The antibody covers a mixed surface on a HicA family toxin from Actinomycetes, part of a type II toxin-antitoxin system. The patch runs from the end of a helix across neighboring strands and loops, with charged side chains scattered among nonpolar ones.

Target sequence: MPVLVMAPLTSATMGEQWPSLRGRRMRAILERLCGDPVRREGSHCTFRSPKTGELFTFAYHDNREIRGHMVRRILVVDVGLKTEEARREAR

Starting antibody Fv: VH: QVQLVQSGAEVKKPGASVKLSCKASGYKFIHFFIHWVRQAPGQSLEWLGWISPILGIAQYSQKFQDRVTITRDTSARTSYMELSSLRSGDTAVYFCARRNKYGGGNFIGYWGKGTLVTVSS VL: DIQMTQSPDSLAVSLGERATINCKSSQSLLFKSLGKQMLAWYQQKPGQPPKVLIYWTDTRASGVPDRFSASGSGTDFTLTISSLQAADVAVYYCHQDYKVPPTFGQGTKVEIK

Predicted starting complex, target first:
């Protein structure tokens, strides 16, 4: 739902600064940050984290909306970006 | 076509450092980790580390962590490996390598010719 | 780190006979999201870099002859050369690319008996 509507109401909404992204946009960000996938088949892409070198899988259809908390989790936990870096990539 | 062109052979004394280069061409340099692997005469392959060119973050074998530094220069499409405090056991051929593209199989498919480093008193 | 232990260290086999090389990992190589065990076999001849034979435990790389096959169960992996040829004299390495650091086995030298 619109982030703008939630921001002025409570302190809890101040933490909701992560956009939702379509799967295709998230995949494009991951290809830019992680490089060539280890495997790509259907909606599944497997990458190596540029920070840790560990494998992770991205499995969202291109048209599927990925909620902001999941966008943050993928970029911070799987890719290994700091929160501010991840926020800039997600905009 | 993918090429990894390595710097020439080096002869070093114990206690010195060596810095080897690996120039990549024929692909998007930032899209693939560069591996560094060595092989002493008659010995096994030994992974030293790799680097993600996008973020410039390297990871190292625990055995070499204190002595190896892997870097890259994206504008030159080149990775460097520096090994310090050399000892005679560091005499080896040092390879750089790149993984195969995702559609062609997931393995280390592209190797440089290797650089011989000889450490002798 | 994941330890990769090969056996035997060397193997002498008559031309046309079967050669079998074993590799054991210290832990699972299964990446559950892919359903693949991240294990590969490389062949290396003197003065050359390694050449891949098998990846994902049992998938033959393009251009690799049918006499090379491989399998794995749990942490135990096998490379088989069904009918040894002179061109197969080399050192063979297993390699895991599941966890950091990726690691090689110590190698198995295959010779003609």
């Amino acid at each position: 739902m619109p982030v703008l509507v939630m921001a002025p109401l409570t302190s809890a909404t101040m933490g909701e600064q992560w956009p939702s992204l379509r799967g295709r946009r998230m995949r494009a960000i991951l290809e830019r940050l992680c490089g060539d996938p280890v495997r790509r088949e259907g909606s599944h892409c497997t990458f190596r984290s540029p920070k840790t070198g560990e494998l992770f899988t991205f499995a969202y259809h291109d048209n599927r909306e990925i909620r902001g908390h999941m966008v943050r989790r993928i970029l911070v936990v799987d890719v290994g970006l700091k929160t501010e870096e991840a926020r800039r990539e997600a905009r | 076509q993918v090429q990894l062109v390595q710097s020439g052979a080096e002869v070093k004394k114990p206690g010195a450092s060596v810095k080897l280069s690996c120039k990549a061409s024929g692909y998007k340099f930032i899209h693939f980790f560069i591996h560094w692997v060595r092989q002493a005469p008659g010995q096994s392959l030994e992974w030293l580390g790799w680097i993600s060119p996008i973020l410039g973050i390297a990871q190292y074998s625990q055995k070499f962590q204190d002595r190896v530094t892997i870097t890259r220069d994206t504008s030159a499409r080149t990775s460097y490996m520096e090994l310090s405090s050399l000892r005679s056991g560091d005499t080896a051929v040092y390879f750089c390598a790149r993984r195969n593209k995702y559609g062609g199989g997931n393995f280390i498919g592209y190797w440089g010719k290797g650089t011989l480093v000889t450490v002798s008193s | 780190d994941i330890q990769m232990t090969q056996s035997p260290d060397s193997l002498a086999v008559s031309l046309g006979e079967r050669a079998t090389i074993n590799c054991k990992s210290s832990q699972s190589l299964l990446f559950k999201s892919l359903g693949k065990q991240m294990l590969a076999w490389y062949q290396q001849k003197p003065g050359q870099p390694p050449k891949v034979l098998i990846y994902w435990t049992d998938t033959r790389a393009s251009g690799v002859p049918d006499r090379f096959s491989a399998s794995g169960s749990g942490t135990d992996f096998t490379l088989t050369i069904s009918s040894l040829q002179a061109a197969d004299v080399a050192v063979y390495y297993c390699h895991q690319d599941y966890k950091v650091p990726p690691t090689f086995g110590q190698g198995t030298k295959v010779e003609i008996k």

H: and L: mark the antibody's heavy and light chains, numbered sequentially along each chain, and unprefixed residues belong to the target. All structures, and every verdict on whether a swap helps or hurts, come from computation rather than measurement.

## Round 1: CDR-H1

H:His31Arg is predicted to strengthen binding relative to the start, and becomes the running best. The histidine rests against Gly35 and shares a backbone hydrogen bond with Asp36. Arginine keeps that bond and adds salt bridges to Glu31 and Asp36, so a long, positive side chain seems to suit this acidic corner.

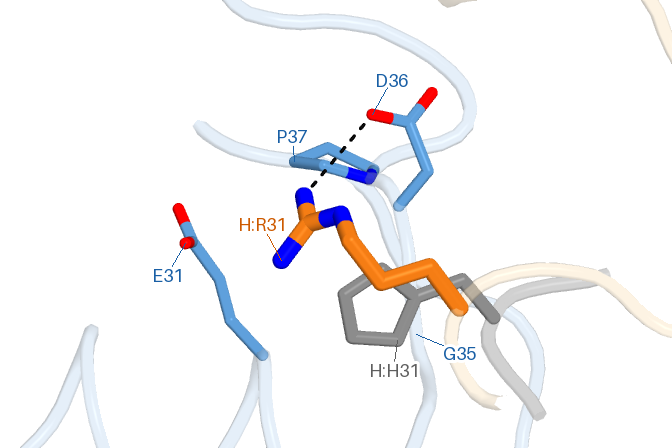
H:His31Arg near Glu31, Gly35 and Asp36, with the old side chain gray, the new one orange and target residues blue. These views use one predicted model apiece and draw its polar contacts as dashes; the text follows the consensus of the predictions, so the two can differ.

## Round 2: CDR-H3

H:Arg99Gly is predicted to weaken binding sharply and is discarded. The arginine pairs with Asp36, hydrogen-bonds to the backbone of Asp36 and Pro37, and touches Val38. Glycine replaces none of this, and nearby H:Tyr102 also loses contacts, suggesting that the arginine steadies the loop.

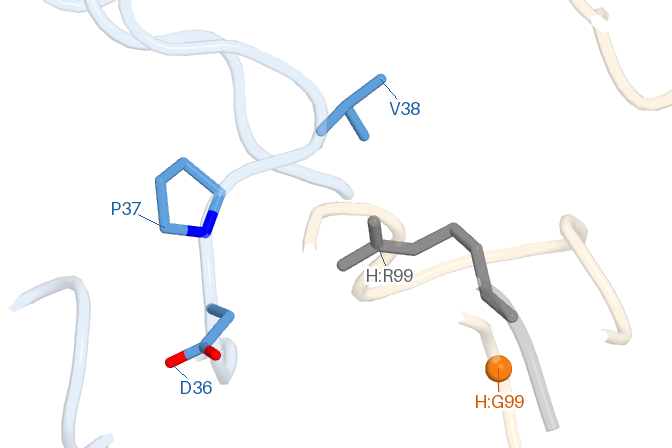
H:Arg99Gly beside Asp36, Pro37 and Val38.

## Round 3: CDR-H1

With H:Phe33Leu, binding is predicted to diminish, so phenylalanine stays. Its ring lies against Arg48 and Pro50, whereas leucine finds no stable contact. Being hydrophobic is apparently insufficient without the ring's reach and flat face.

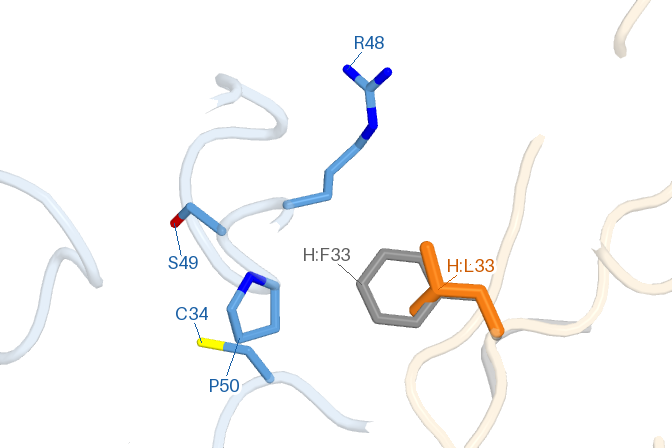
H:Phe33Leu near Arg48 and Pro50.

## Round 4: CDR-H1

H:Arg31Tyr/H:Phe33Leu is predicted to weaken binding greatly and is dropped. Leucine again misses Arg48 and Pro50. Tyrosine touches Glu31 and keeps the backbone bond to Asp36, but cannot form salt bridges. Since the pair fares worse than leucine alone, losing the positive charge probably adds to the cost.

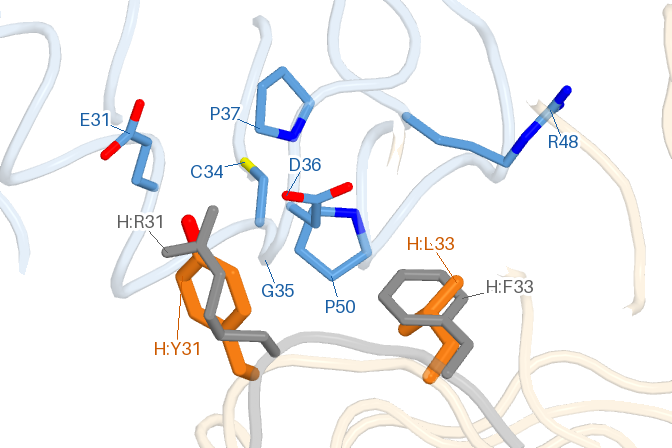
H:Arg31Tyr/H:Phe33Leu with Glu31, Asp36, Arg48 and Pro50.

## Round 5: CDR-H1

H:Phe32Asp is predicted to diminish binding, leaving the running best unchanged. A neutral ring against Asp36 gives way to a negative charge beside it. Repulsion is the likely problem, and H:Arg99 also loses its salt bridge to that aspartate.

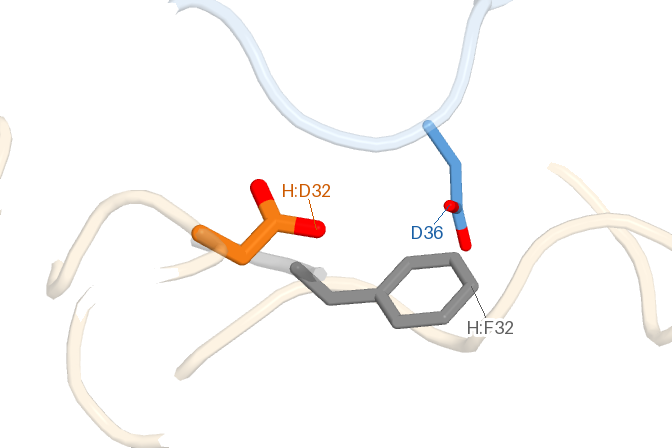
H:Phe32Asp next to Asp36.

## Round 6: CDR-L1 and CDR-L3

L:Phe31Gln/L:Tyr98Gln is predicted to leave binding about the same and is not kept. L:Gln31 retains the ring's contact with Leu55 but not Thr46 or Phe56, and L:Gln98 loses a backbone bond to Arg48. New backbone hydrogen bonds, from L:Ser33 to Thr57 and L:Leu34 to Arg39, may compensate.

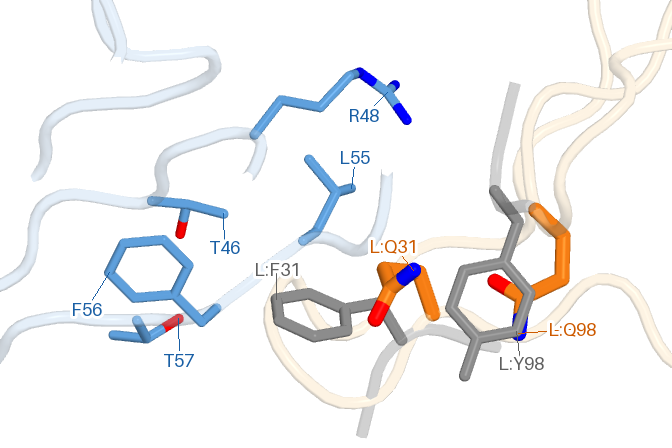
L:Phe31Gln/L:Tyr98Gln around Thr46, Arg48, Leu55 and Phe56.

## Round 7: CDR-H2 and CDR-L1

H:Ile54Tyr/L:Phe31Tyr is predicted to boost binding, and both swaps join the running best. Where isoleucine only grazes Arg32 and Leu33, H:Tyr54 settles against both and hydrogen-bonds to Arg32. L:Tyr31 keeps Thr46 and Leu55 covered, while its hydroxyl bonds to the side chain and backbone of Thr57. Both combine packing with polar contact, and either could explain the gain.

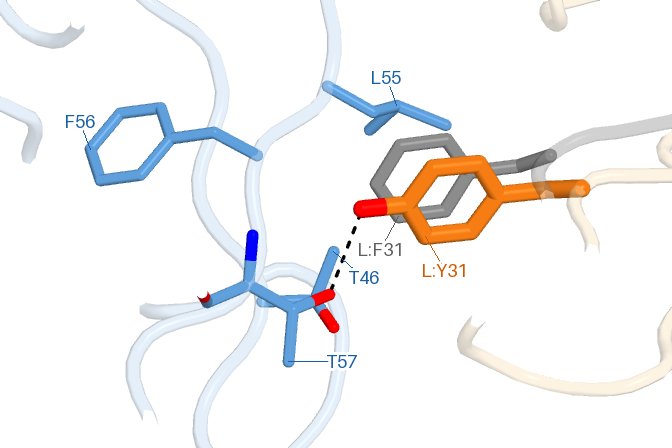
L:Phe31Tyr among Thr46, Leu55, Phe56 and Thr57.

## Round 8: CDR-H2 and CDR-H3

H:Tyr54Ile/H:Arg99Pro is predicted to diminish binding severely and is rejected. Isoleucine touches Leu33 but lets go of Arg32. Proline offers neither the charge nor the hydrogen-bond donors that hold Asp36 and Pro37. Round 2 suggests that removing the arginine could suffice, though the reversion may contribute.

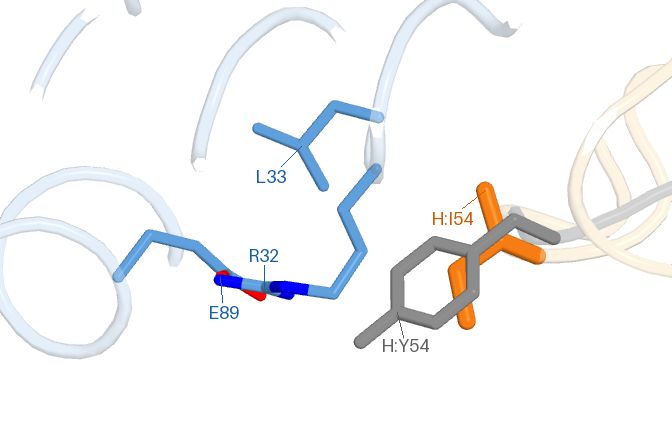
H:Tyr54Ile near Arg32 and Leu33.

## Round 9: CDR-H3

For H:Tyr102Arg/H:Gly103Asn, binding is predicted to hold roughly steady, and the running best stands. The arginine gains salt bridges to Glu31 and Asp36, and the asparagine reaches the backbone of Arg40, which glycine does not. However, tyrosine's packing on Arg40 gives way to a close approach of positive charges, perhaps cancelling the gains.

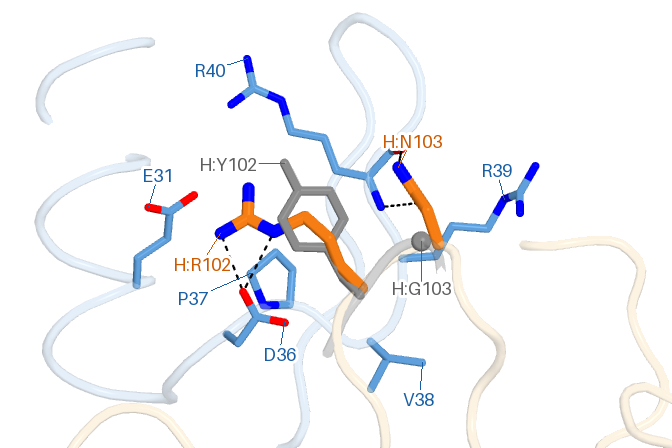
H:Tyr102Arg/H:Gly103Asn with Glu31, Asp36 and Arg40.

## Round 10: CDR-L1

L:Tyr31Arg/L:Leu34Val is predicted to weaken binding substantially and is set aside. The arginine keeps only Leu55, giving up Thr46 and the bonds to Thr57. Valine preserves leucine's packing on Arg39 and Thr46 and adds a backbone bond to Arg39. The lost tyrosine looks the likelier cause, but neither swap is tested alone.

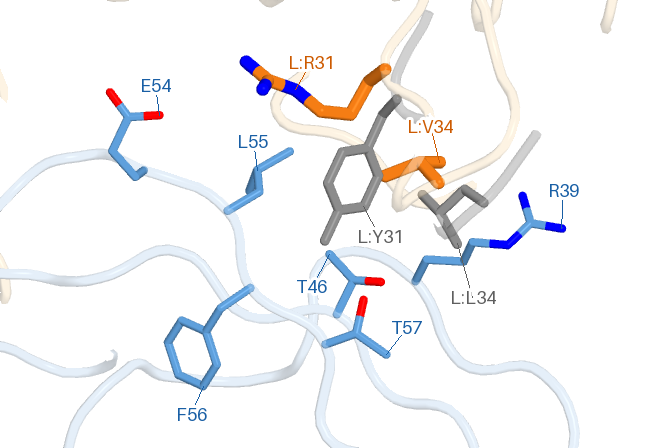
L:Tyr31Arg/L:Leu34Val near Arg39, Thr46, Leu55 and Thr57.

## Round 11: CDR-H3 and CDR-L1

Under H:Asn100Tyr/L:Tyr31Phe, binding is predicted to diminish steeply, so neither swap is retained. Phenylalanine still covers Thr46 and Leu55 but has no hydroxyl for Thr57. H:Tyr100 makes no lasting contact where asparagine brushes Asp36, and H:Phe33 slips off Arg48. Both the missing hydroxyl and the added bulk could matter.

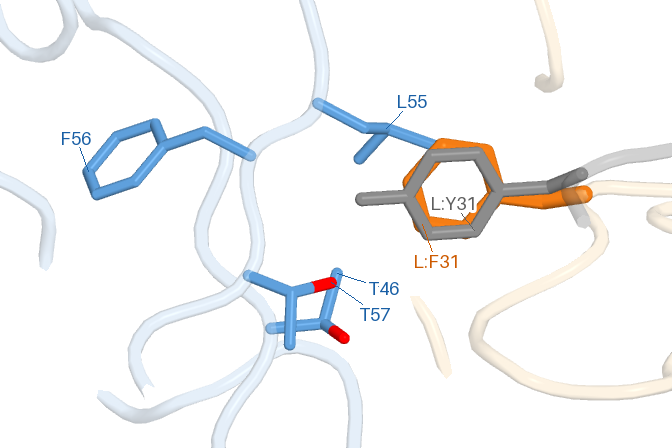
L:Tyr31Phe beside Thr46, Leu55 and Thr57.

## Round 12: CDR-H2 and CDR-H3

H:Ser52Phe/H:Gly104Tyr is predicted to strengthen binding and becomes the running best. Serine touches only Pro50, while phenylalanine also spans Leu33, Cys34 and Gly35, plausibly burying this largely nonpolar patch. H:Tyr54 loses its contact with Leu33. Neither residue at H:104 engages the target steadily, although an indirect effect on loop shape remains possible.

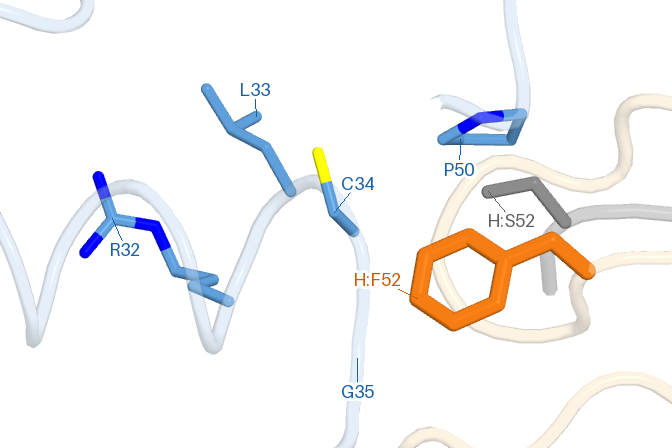
H:Ser52Phe against Leu33, Cys34, Gly35 and Pro50.

## Round 13: CDR-H2 and CDR-L1

H:Tyr54Arg/L:Leu34Trp is predicted to make little difference to binding and is not carried forward. Arginine lies against Arg32 as tyrosine does. Tryptophan keeps leucine's contacts, reaches Val38 and hydrogen-bonds to Thr46. Meanwhile H:Arg99 loses its salt bridge and H:Tyr102 its backbone bond to Asp36, which may offset those additions.

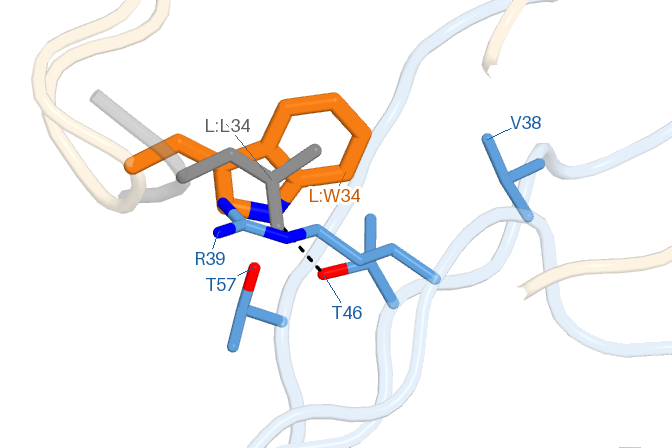
L:Leu34Trp with Val38, Arg39 and Thr46.

## Round 14: CDR-L3

L:Tyr98Ser is predicted to weaken binding, and tyrosine remains. The backbone bond to Arg48 disappears, serine only skims Arg48 and Leu55, and neighboring L:Lys99 loses its salt bridge to Glu54. The ring may help position the loop, though similar losses accompany the neutral outcome of round 6, so contacts explain this only partly.

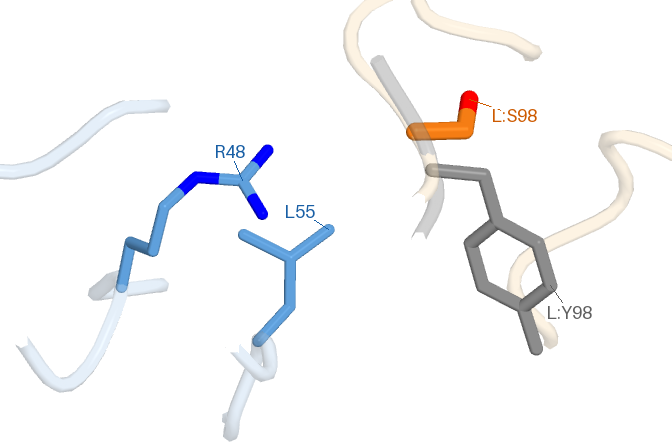
L:Tyr98Ser near Arg48 and Leu55.

## Round 15: CDR-H3

H:Asn100Phe/H:Asn106Ser is predicted to diminish binding and is not adopted. Serine sits closer against Val38 than asparagine and hydrogen-bonds to Arg48. H:Phe100 loses the faint touch on Asp36 and gains nothing, while H:Phe33 leaves Arg48, as in round 11. A ring at H:100 may disturb nearby packing, but that swap is never isolated.

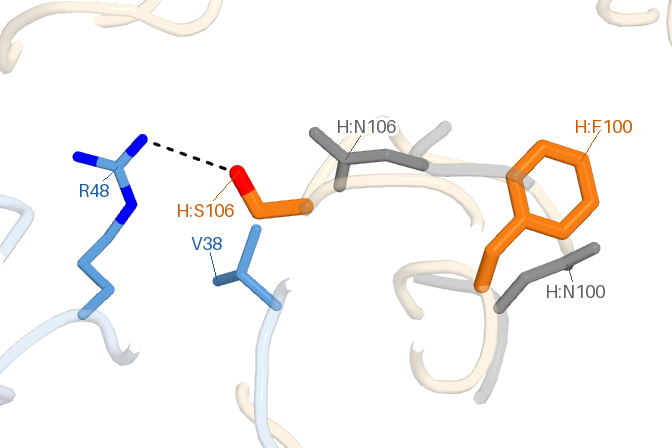
H:Asn106Ser/H:Asn100Phe near Val38 and Arg48, with the old binder overlaid on the new pose.

## What the target wants

The best design overall comes from round 12 and carries H:His31Arg/H:Ser52Phe/H:Ile54Tyr/H:Gly104Tyr/L:Phe31Tyr. Its binding is predicted to be far stronger than the start's, with a confidently modelled interface.

Final sequence: VH: QVQLVQSGAEVKKPGASVKLSCKASGYKFIRFFIHWVRQAPGQSLEWLGWIFPYLGIAQYSQKFQDRVTITRDTSARTSYMELSSLRSGDTAVYFCARRNKYGYGNFIGYWGKGTLVTVSS VL: DIQMTQSPDSLAVSLGERATINCKSSQSLLYKSLGKQMLAWYQQKPGQPPKVLIYWTDTRASGVPDRFSASGSGTDFTLTISSLQAADVAVYYCHQDYKVPPTFGQGTKVEIK

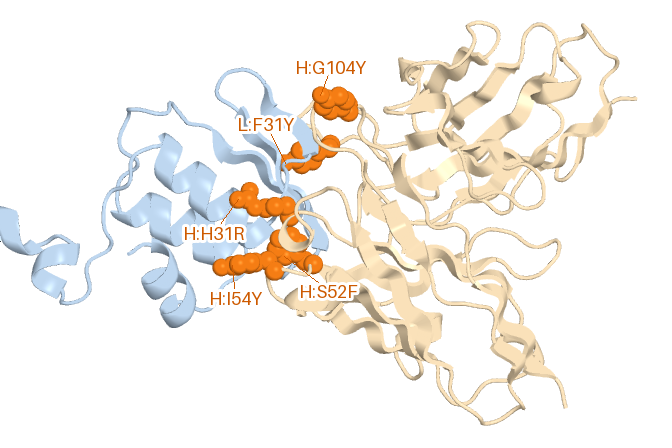
The final complex, with the target pale blue, the binder pale orange and side chains that differ from the start as orange spheres.

The predictions favor positive charge around Asp36, above all from H:Arg99. Arginine is also preferred at H:31, although its salt bridges do not persist in the final model. They favor rings at H:32 against Asp36, at H:33 against Arg48 and Pro50, and probably at H:52 across Leu33 to Gly35. H:54 appears more tolerant.

On the light chain, they lean toward tyrosine at L:31, where it can both pack and bond to Thr57, and prefer tyrosine to serine at L:98. L:Asp97 and L:Lys99 complement Arg48 and Glu54, but are never varied.

They disfavor removing H:Arg99, placing an acid beside Asp36, shrinking H:Phe33 and, more tentatively, putting a bulky ring at H:100. Added contacts do not reliably boost predicted binding, particularly when existing ones loosen around Asp36 or Arg48.